The starting design was an antibody Fv against the flagellar protein FliT from Paraburkholderia piptadeniae.

Target: MTIEALTRVVQLTHEIHDAVRQRDWLRAEMLVSERSPLLMSLTREQSPHALVMIREIQTLDEQISEAARVGLDTLTQENAKARQRIQSVRQYHAVGML

Starting design: VH: QVQLQQSDAELVKPGASVKISCKASGYTFTDYAMHWAKQKPEQGLEWIGYIFPSDGNTKYNEKFKGKATLTADKSSSTAYMQLNSLTSEDSAVYFCKRYGFDHWGQGTTLTVSS VL: DIQMTQSPASLSVSVGETVTITCRASENINDLLAWYQQKQGKSPQLLVYAADYLEDGVPSRFSGSGSGTQYSLKINSLQSEDFGSYYCQHLSFVGPTFGGGTRLEIK

The predicted pose of the binder on its target:
């Protein structure tokens, strides 16, 4: 596997991070699918400079995981607020009928 | 031997455009992104953006969007940076640099003078 | 974007002294940091990458250290050829940023 493939993996990993931060889950999934075969084709060859690229990928993957967790938590909180509002409206209809 | 040979110094008037070249040799040009940086003595080094020659993909520092345009010619192994609407703030040394290894061009001095 | 704060801005020192230059990142950069030396009128030259890996051909009197947000370049037993400017850089494919530089001058 060439240094070109590793450089491409770094580039794609940055794009995945951007997509996850924007909550563009469809784009993130498509980018992960593009990256996966390149990752699977990488050899275990470890030049010192390749280790920097690998460290960057690992750092970004940690950031991607955290951003995805935050996005999921935000969506869960918004769902809870929506349920509470719907429940309040139902209570109003049950009590406030004249 | 990896070499990045940049075009000669430029002296230009405000409002003009300039195109700086970076000719690569000693490696496979399409295997690495080419980055560009600006250096003013008092402000140090600023990243402008990169181009990936294999597919032409670019990314820019927001500060330089609209100011800089990055291109690459695979057939000549040459990366280019065009700077538009020049002002005295654009006077600097500009470097190309290959991603992944420490290989810099020699720098191109741009002087924008009224 | 990650901001790199480098100190000191300048130093005036004698041959044979030991020098330490520091660089602080605005957030954890996981050792993705390089140090460069730049002579006047020349391009930067890599000294250290990944915080503490010495580039081939660089004298062993140079060393890098640090982690998280705090990083240092140390020059033991300064030589006359070591005068010039030094920069740290966050190593990133997108949005690499540089410290403001340190000018190292002969006393």
């Amino acid at each position: 596997m060439t240094i070109e493939a590793l450089t491409r993996v770094v580039q794609l990993t940055h794009e995945i991070h951007d997509a996850v931060r924007q909550r563009d889950w469809l784009r993130a999934e498509m980018l992960v699918s593009e990256r996966s075969p390149l990752l699977m084709s990488l050899t275990r060859e470890q030049s010192p400079h390749a280790l920097v690229m690998i460290r960057e990928i690992q750092t970004l993957d940690e950031q991607i995981s955290e951003a995805a967790r935050v996005g999921l938590d935000t969506l869960t909180q918004e769902n809870a607020k929506a349920r509470q509002r719907i429940q309040s409206v139902r209570q109003y209809h049950a009590v406030g009928m004249l | 031997q990896v070499q990045l040979q940049q075009s000669d110094a430029e002296l230009v008037k405000p409002g003009a455009s300039v195109k700086i070249s970076c000719k690569a040799s000693g490696y496979t040009f399409t295997d690495y992104a080419m980055h560009w940086a600006k250096q003013k003595p008092e402000q140090g080094l600023e990243w402008i953006g990169y181009i990936f020659p294999s597919d032409g993909n670019t990314k820019y520092n927001e500060k330089f969007k609209g100011k800089a345009t990055l291109t690459a010619d695979k057939s000549s192994s040459t990366a280019y940076m065009q700077l538009n609407s020049l002002t005295s703030e654009d006077s600097a040394v500009y470097f190309c640099k290959r991603y992944g290894f420490d290989h810099w061009g020699q720098g191109t001095t741009l002087t924008v003078s009224s | 974007d990650i901001q790199m704060t480098q100190s000191p801005a300048s130093l005036s020192v004698s041959v044979g002294e030991t020098v330490t230059i520091t660089c602080r990142a605005s957030e954890n950069i996981n050792d993705l940091l390089a140090w460069y030396q730049q002579k006047q009128g020349k391009s930067p030259q890599l000294l250290v990458y990944a915080a503490d890996y010495l580039e081939d051909g660089v004298p062993s009197r140079f060393s890098g250290s640090g982690s998280g947000t705090q990083y240092s370049l140390k020059i033991n037993s300064l030589q006359s050829e070591d005068f010039g400017s030094y920069y740290c850089q966050h190593l990133s494919f997108v949005g690499p940023t540089f410290g403001g530089g340190t000018r190292l001058e002969i006393k």

H: and L: mark heavy- and light-chain residues, numbered sequentially along each chain, and unprefixed residues belong to the target. All structures and binding effects were computed, not measured, and may be mistaken.

The Fv lay across two helical stretches. The heavy chain met I3, T7 and Q11 on one, with salt bridges from H:D55 to R8 and H:K59 to D18. On the other, the light chain ran from P48 to T59, with L:D31 paired to R55. CDR-H3 and CDR-L3 each reached both stretches.

## Round 1

H:Y32→V shrank a CDR-H1 tyrosine that rested against I3. The mutation was predicted to be tolerated, with binding about unchanged, and the starting design remained the current lead. Valine only grazed E4 and T7, suggesting that the ring's contact with I3 contributed little.

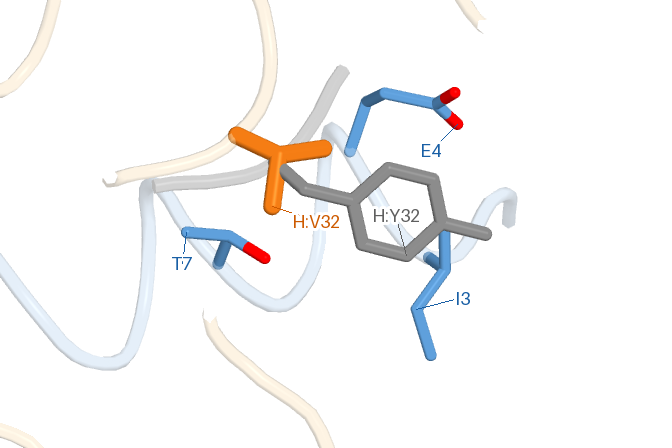
H:Y32→V near I3, E4 and T7, with the old side chain gray, the new one orange and target residues blue. Only one of the repeated predictions is pictured each time, with dashes for its possible hydrogen bonds; the description keeps to bonds found in a majority of the models.

## Round 2

H:F52→D put an acid in place of a CDR-H2 ring lying against T7 and Q11. This was predicted to diminish binding sharply, and the variant could not be placed reliably. Aspartate probably covered less surface and brought unwelcome charge near E4.

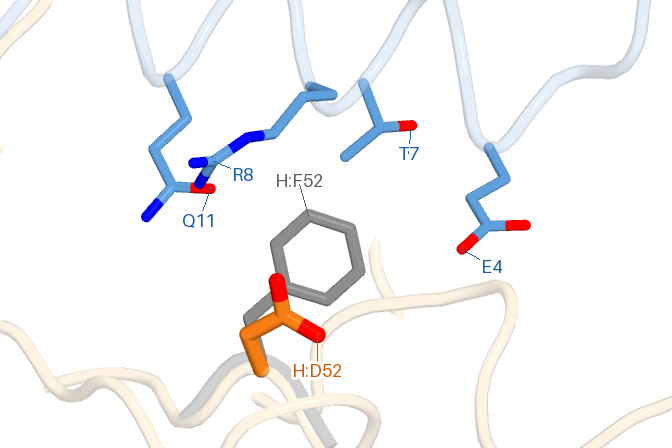
H:F52→D laid onto the earlier pose, with E4, T7, R8 and Q11.

## Round 3

H:F101→N + L:L32→H replaced the CDR-H3 phenylalanine touching H49 and the CDR-L1 leucine against R55 and E56. The pair was predicted to be highly damaging, and no dependable binding mode emerged. Both mutations made nonpolar contacts more polar, so either could have been responsible.

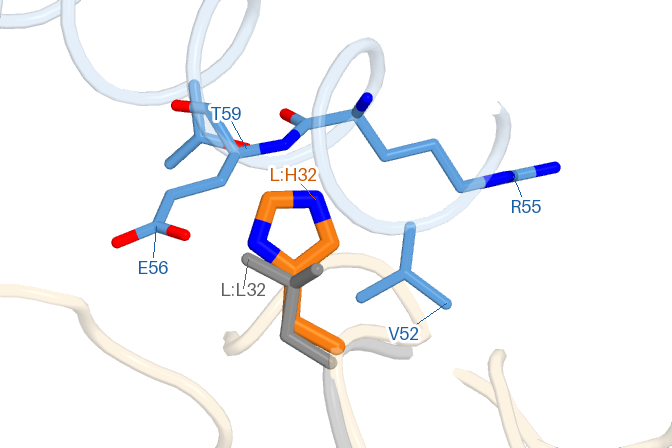
L:L32→H with V52, R55, E56 and T59.

## Round 4

H:Y99→F removed the hydroxyl from a CDR-H3 tyrosine that contacted T7 and M53 and hydrogen-bonded to E56. Binding was predicted to diminish greatly, and the pose became uncertain. Since the ring remained, the lost bond to E56 was the likeliest cause.

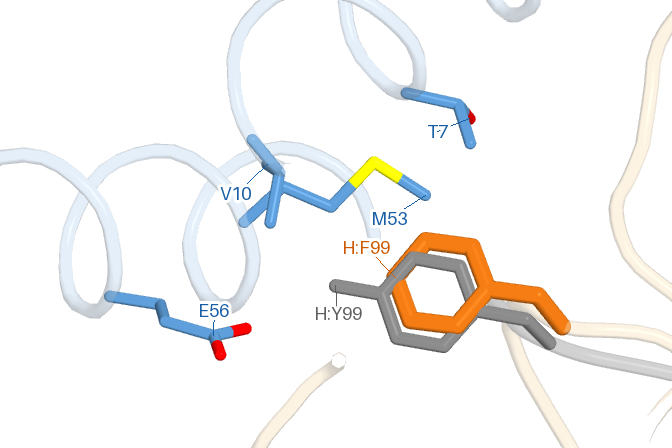
H:Y99→F laid onto the earlier pose, with T7, V10, M53 and E56.

## Round 5

H:D31→T + H:Y99→R removed a CDR-H1 acid pressed against the like-charged E4 and exchanged the tyrosine bonded to E56. Together they were predicted to be severely damaging, leaving no reliable pose. Arginine can pair with glutamate but may have lacked tyrosine's fit, and threonine's own effect could not be separated.

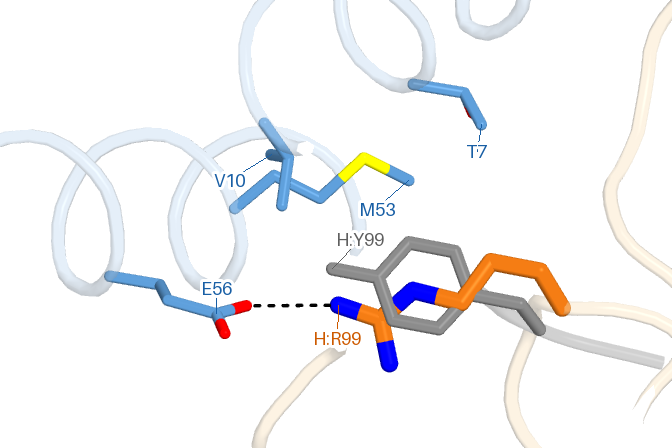
H:Y99→R with T7, V10, M53 and E56.

## Round 6

L:L32→D put a charge where leucine met R55 and E56. The mutation was predicted to diminish binding steeply, and the variant found no convincing placement. Any attraction to R55 was presumably outweighed by lost nonpolar contact and repulsion from E56.

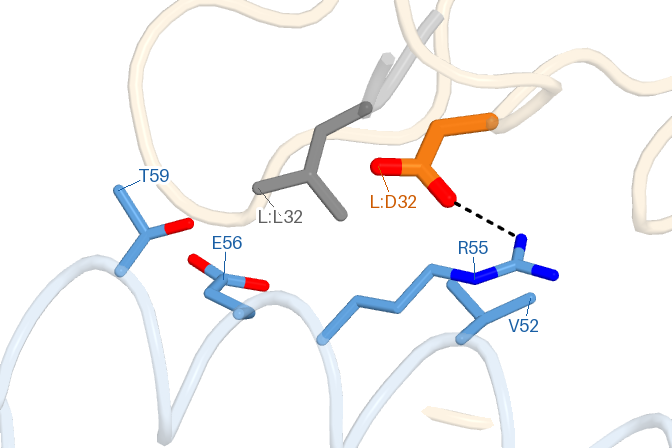
L:L32→D with V52, R55, E56 and T59.

## Round 7

L:F93→P changed a CDR-L3 residue whose ring touched V10, Q11 and H14 and whose backbone hydrogen-bonded to E56. It was predicted to be damaging, and the pose was unresolved. Proline has little reach and no backbone NH, so it probably compromised both interactions.

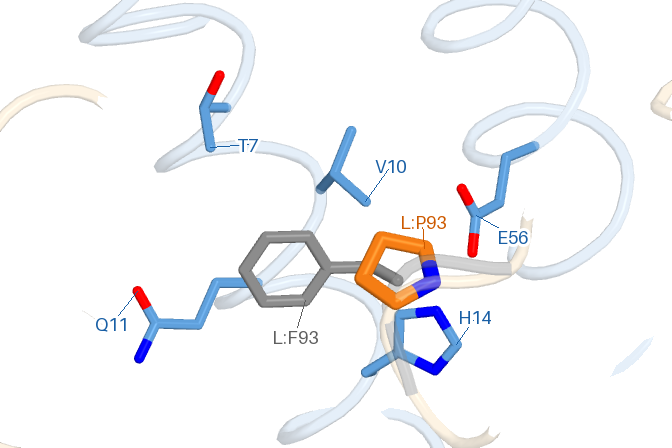
L:F93→P laid onto the earlier pose, with T7, V10, Q11, H14 and E56.

## Round 8

L:L32→Y swapped the leucine against R55 and E56 for an aromatic ring. This was predicted to be very damaging, with no trustworthy pose. Tyrosine may have been too bulky. Taken with histidine and aspartate, it suggested a snug site suited to a medium-sized aliphatic side chain.

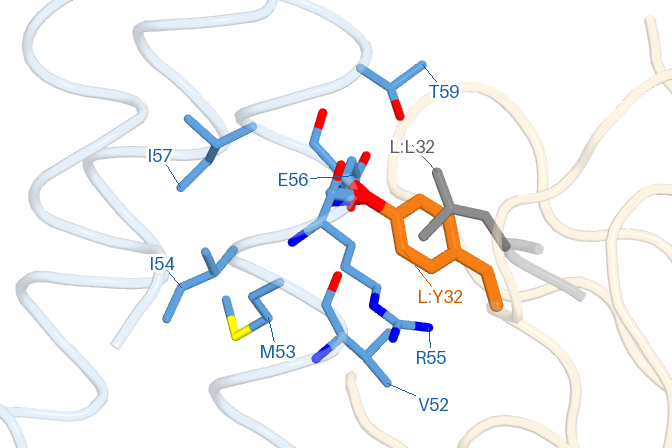
L:L32→Y with V52, R55, E56 and T59 among the surrounding residues.

## Round 9

H:D31→N + L:S92→G neutralized the acid beside E4 and removed a CDR-L3 serine that hydrogen-bonded to E56. The combination was predicted to diminish binding, and its placement was doubtful. Losing serine's bond or loosening the loop might have outweighed any charge relief, but neither mutation was tested alone.

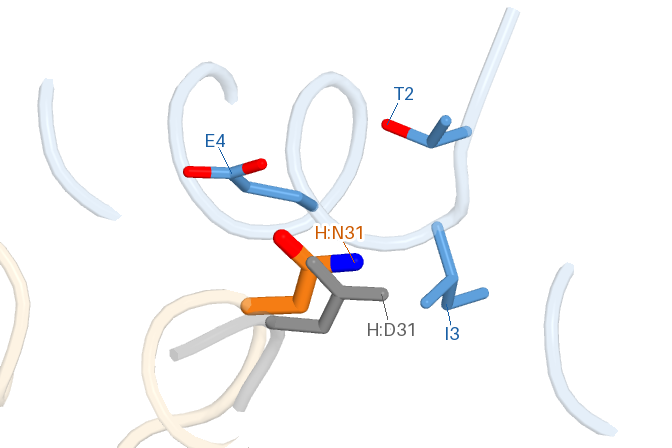
H:D31→N laid onto the earlier pose, with T2, I3 and E4.

## Round 10

L:F93→I made the side chain against V10, Q11 and H14 branched and aliphatic. It was predicted to diminish binding heavily, and no clear pose resulted. Hydrophobicity alone seemed insufficient, perhaps because isoleucine is shorter and branches right beside the backbone.

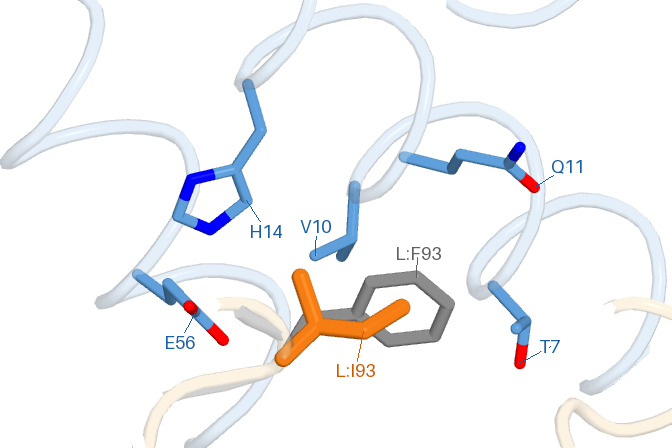
L:F93→I with T7, V10, Q11, H14 and E56.

## Round 11

L:F93→M replaced the same ring on V10, Q11 and H14 with a flexible chain. The mutation was predicted to boost binding, and this design became the current lead.

Methionine contacted T7, V10 and Q11, giving up H14 but keeping the backbone bond to E56. Elsewhere, H:D31 gained contact with I3 and a backbone hydrogen bond to T7, H:Y32 reached H49, and H:F52 lost contact with Q11. A long, unbranched side chain probably settled against the helix in a way that proline and isoleucine could not.

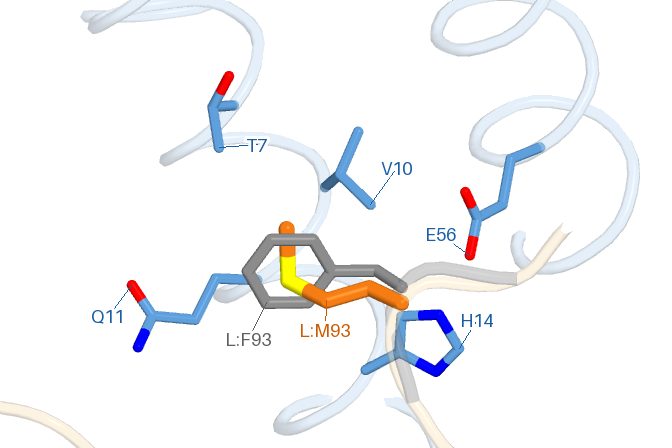
L:F93→M with T7, V10, Q11, H14 and E56.

## Round 12

H:Y32→F + H:Y99→L altered two tyrosines, the first now touching I3, H49 and M53, the second contacting T7 and M53 and bonded to E56. Against the methionine-bearing lead, the pair was predicted to be strongly damaging, and the pose was indeterminate. Leucine's inability to bond to E56 was a plausible cause, though H:Y32→F may have contributed.

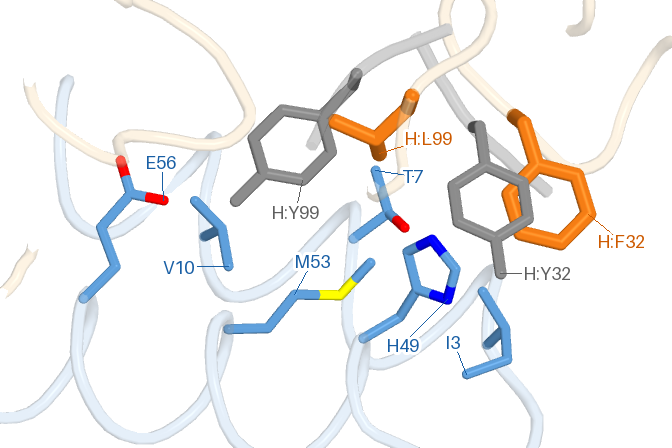
H:Y32→F + H:Y99→L laid onto the earlier pose, with I3, T7, H49, M53 and E56.

## Round 13

H:Y99→F was tried on the current lead, where tyrosine still met T7, M53 and E56. Binding was again predicted to diminish drastically, without a credible pose. The hydroxyl appeared just as necessary alongside L:M93.

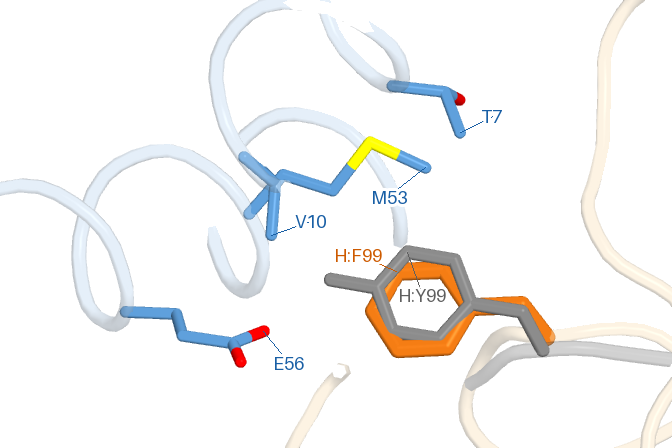
H:Y99→F laid onto the earlier pose, with T7, V10, M53 and E56.

## Round 14

H:G100→P changed a CDR-H3 glycine that made no lasting target contact. It was predicted to boost binding greatly and joined L:M93 in the current lead.

Proline rested against H49, and H:K59 gained a salt bridge to E15. Besides adding contact surface, proline may have stiffened the loop between H:Y99 and H:F101 in a shape suited to the target.

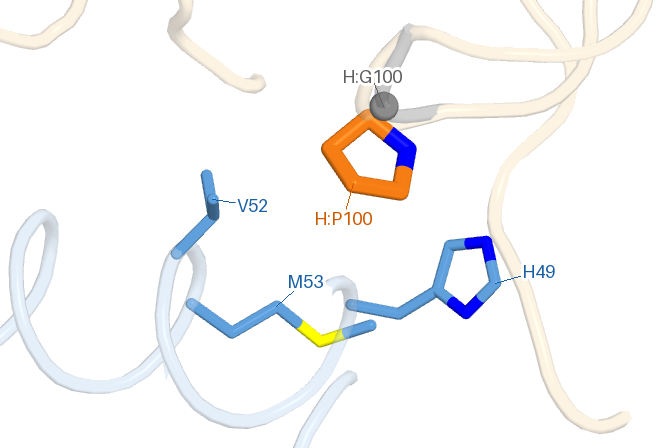
H:G100→P with H49, V52 and M53.

## Round 15

H:Y99→I replaced the tyrosine, which now lay against M53 and E56 and kept its hydrogen bond to E56. The mutation was predicted to be highly damaging, and the variant had no well-defined placement. Like the other replacements here, isoleucine could not offer a hydroxyl at the tip of a rigid ring, which this site seemed to require.

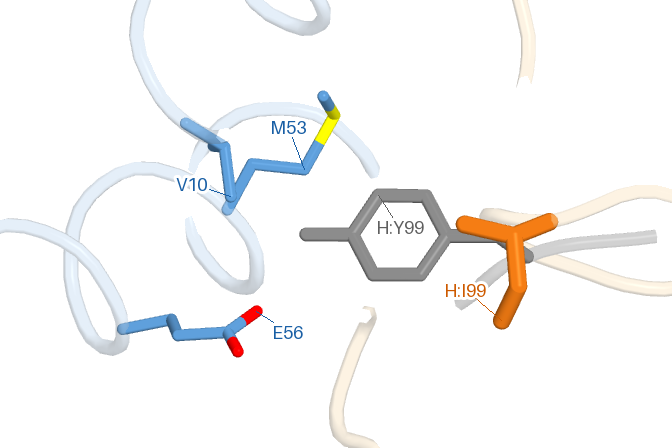
H:Y99→I with V10, M53 and E56.

## Round 16

H:N57→S + L:Y53→N changed a CDR-H2 asparagine that brushed Q11 and a CDR-L2 tyrosine with no persistent target contact. The pair was predicted to be advantageous, and both were carried into the current lead.

Serine hydrogen-bonded to Q11, while L:N53 also made no stable contact. The shorter polar side chain may have suited Q11 better, but the gain could not be assigned to either mutation alone.

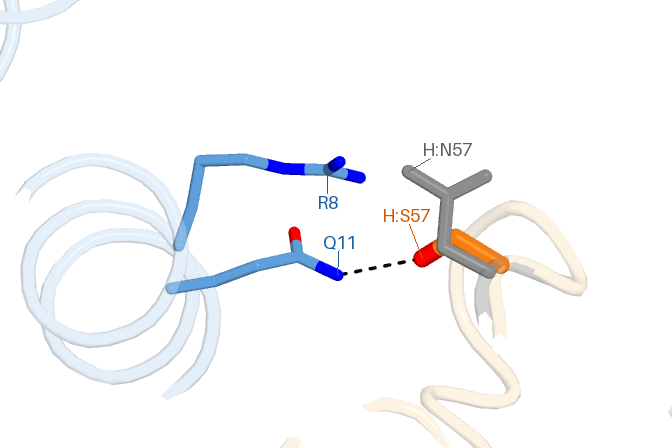
H:N57→S with R8 and Q11.

## Round 17

H:Y50→H + H:F101→T replaced a CDR-H2 tyrosine hydrogen-bonded to Q11 and the phenylalanine now covering P48, H49 and V52. These mutations were predicted to diminish binding substantially and were not kept.

Histidine retained the bond to Q11, but threonine only skimmed H49. H:Y32 and H:R98 lost their interactions with H49, and H:S54 lost its packing against E4. New contacts from H:F52 to Q11, the H:P100 backbone to H49 and L:Y49 to V52 apparently did not compensate. Loss of the phenylalanine ring was a likely cause, though it was never tested alone.

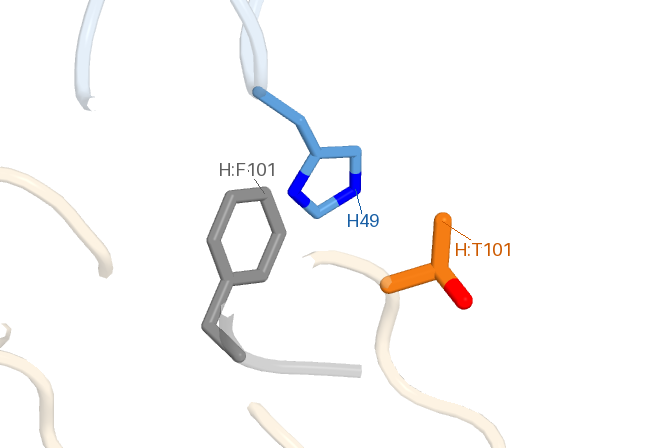
H:F101→T beside H49, with the old binder laid onto the new pose.

## What the target wants

The best design came from round 16 and carried H:N57→S + H:G100→P + L:Y53→N + L:F93→M. It was predicted to bind far better than the start, with a confidently modelled interface.

Final design: VH: QVQLQQSDAELVKPGASVKISCKASGYTFTDYAMHWAKQKPEQGLEWIGYIFPSDGSTKYNEKFKGKATLTADKSSSTAYMQLNSLTSEDSAVYFCKRYPFDHWGQGTTLTVSS VL: DIQMTQSPASLSVSVGETVTITCRASENINDLLAWYQQKQGKSPQLLVYAADNLEDGVPSRFSGSGSGTQYSLKINSLQSEDFGSYYCQHLSMVGPTFGGGTRLEIK

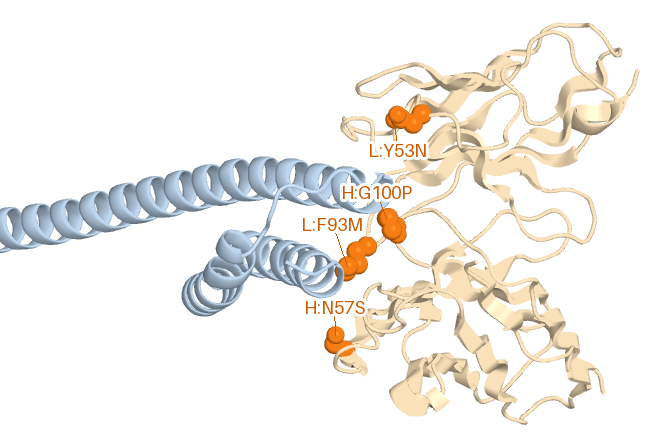
The final complex, with the target pale blue, the binder pale orange and side chains that differ from the start as orange spheres.

The predictions favored surrounding E56 with hydrogen bonds from H:Y99, L:S92 and the L:M93 backbone. They favored nonpolar cover on both helical stretches: flexible L:M93 against T7, V10 and Q11, aromatic H:F52 against E4, T7 and R8, and medium-sized L:L32 against R55, E56 and T59. Around H49 they favored a rigid H:P100, probably helped by the ring of H:F101.

The favored design also offered Q11 hydroxyl partners in H:Y50 and H:S57, and kept complementary charges facing R8, E15, D18 and R55, although those salt bridges were never tested directly. The predictions argued against replacing H:Y99, even with phenylalanine, against acids at H:52 or L:32, against a bulky ring at L:32, and against proline or isoleucine at L:93.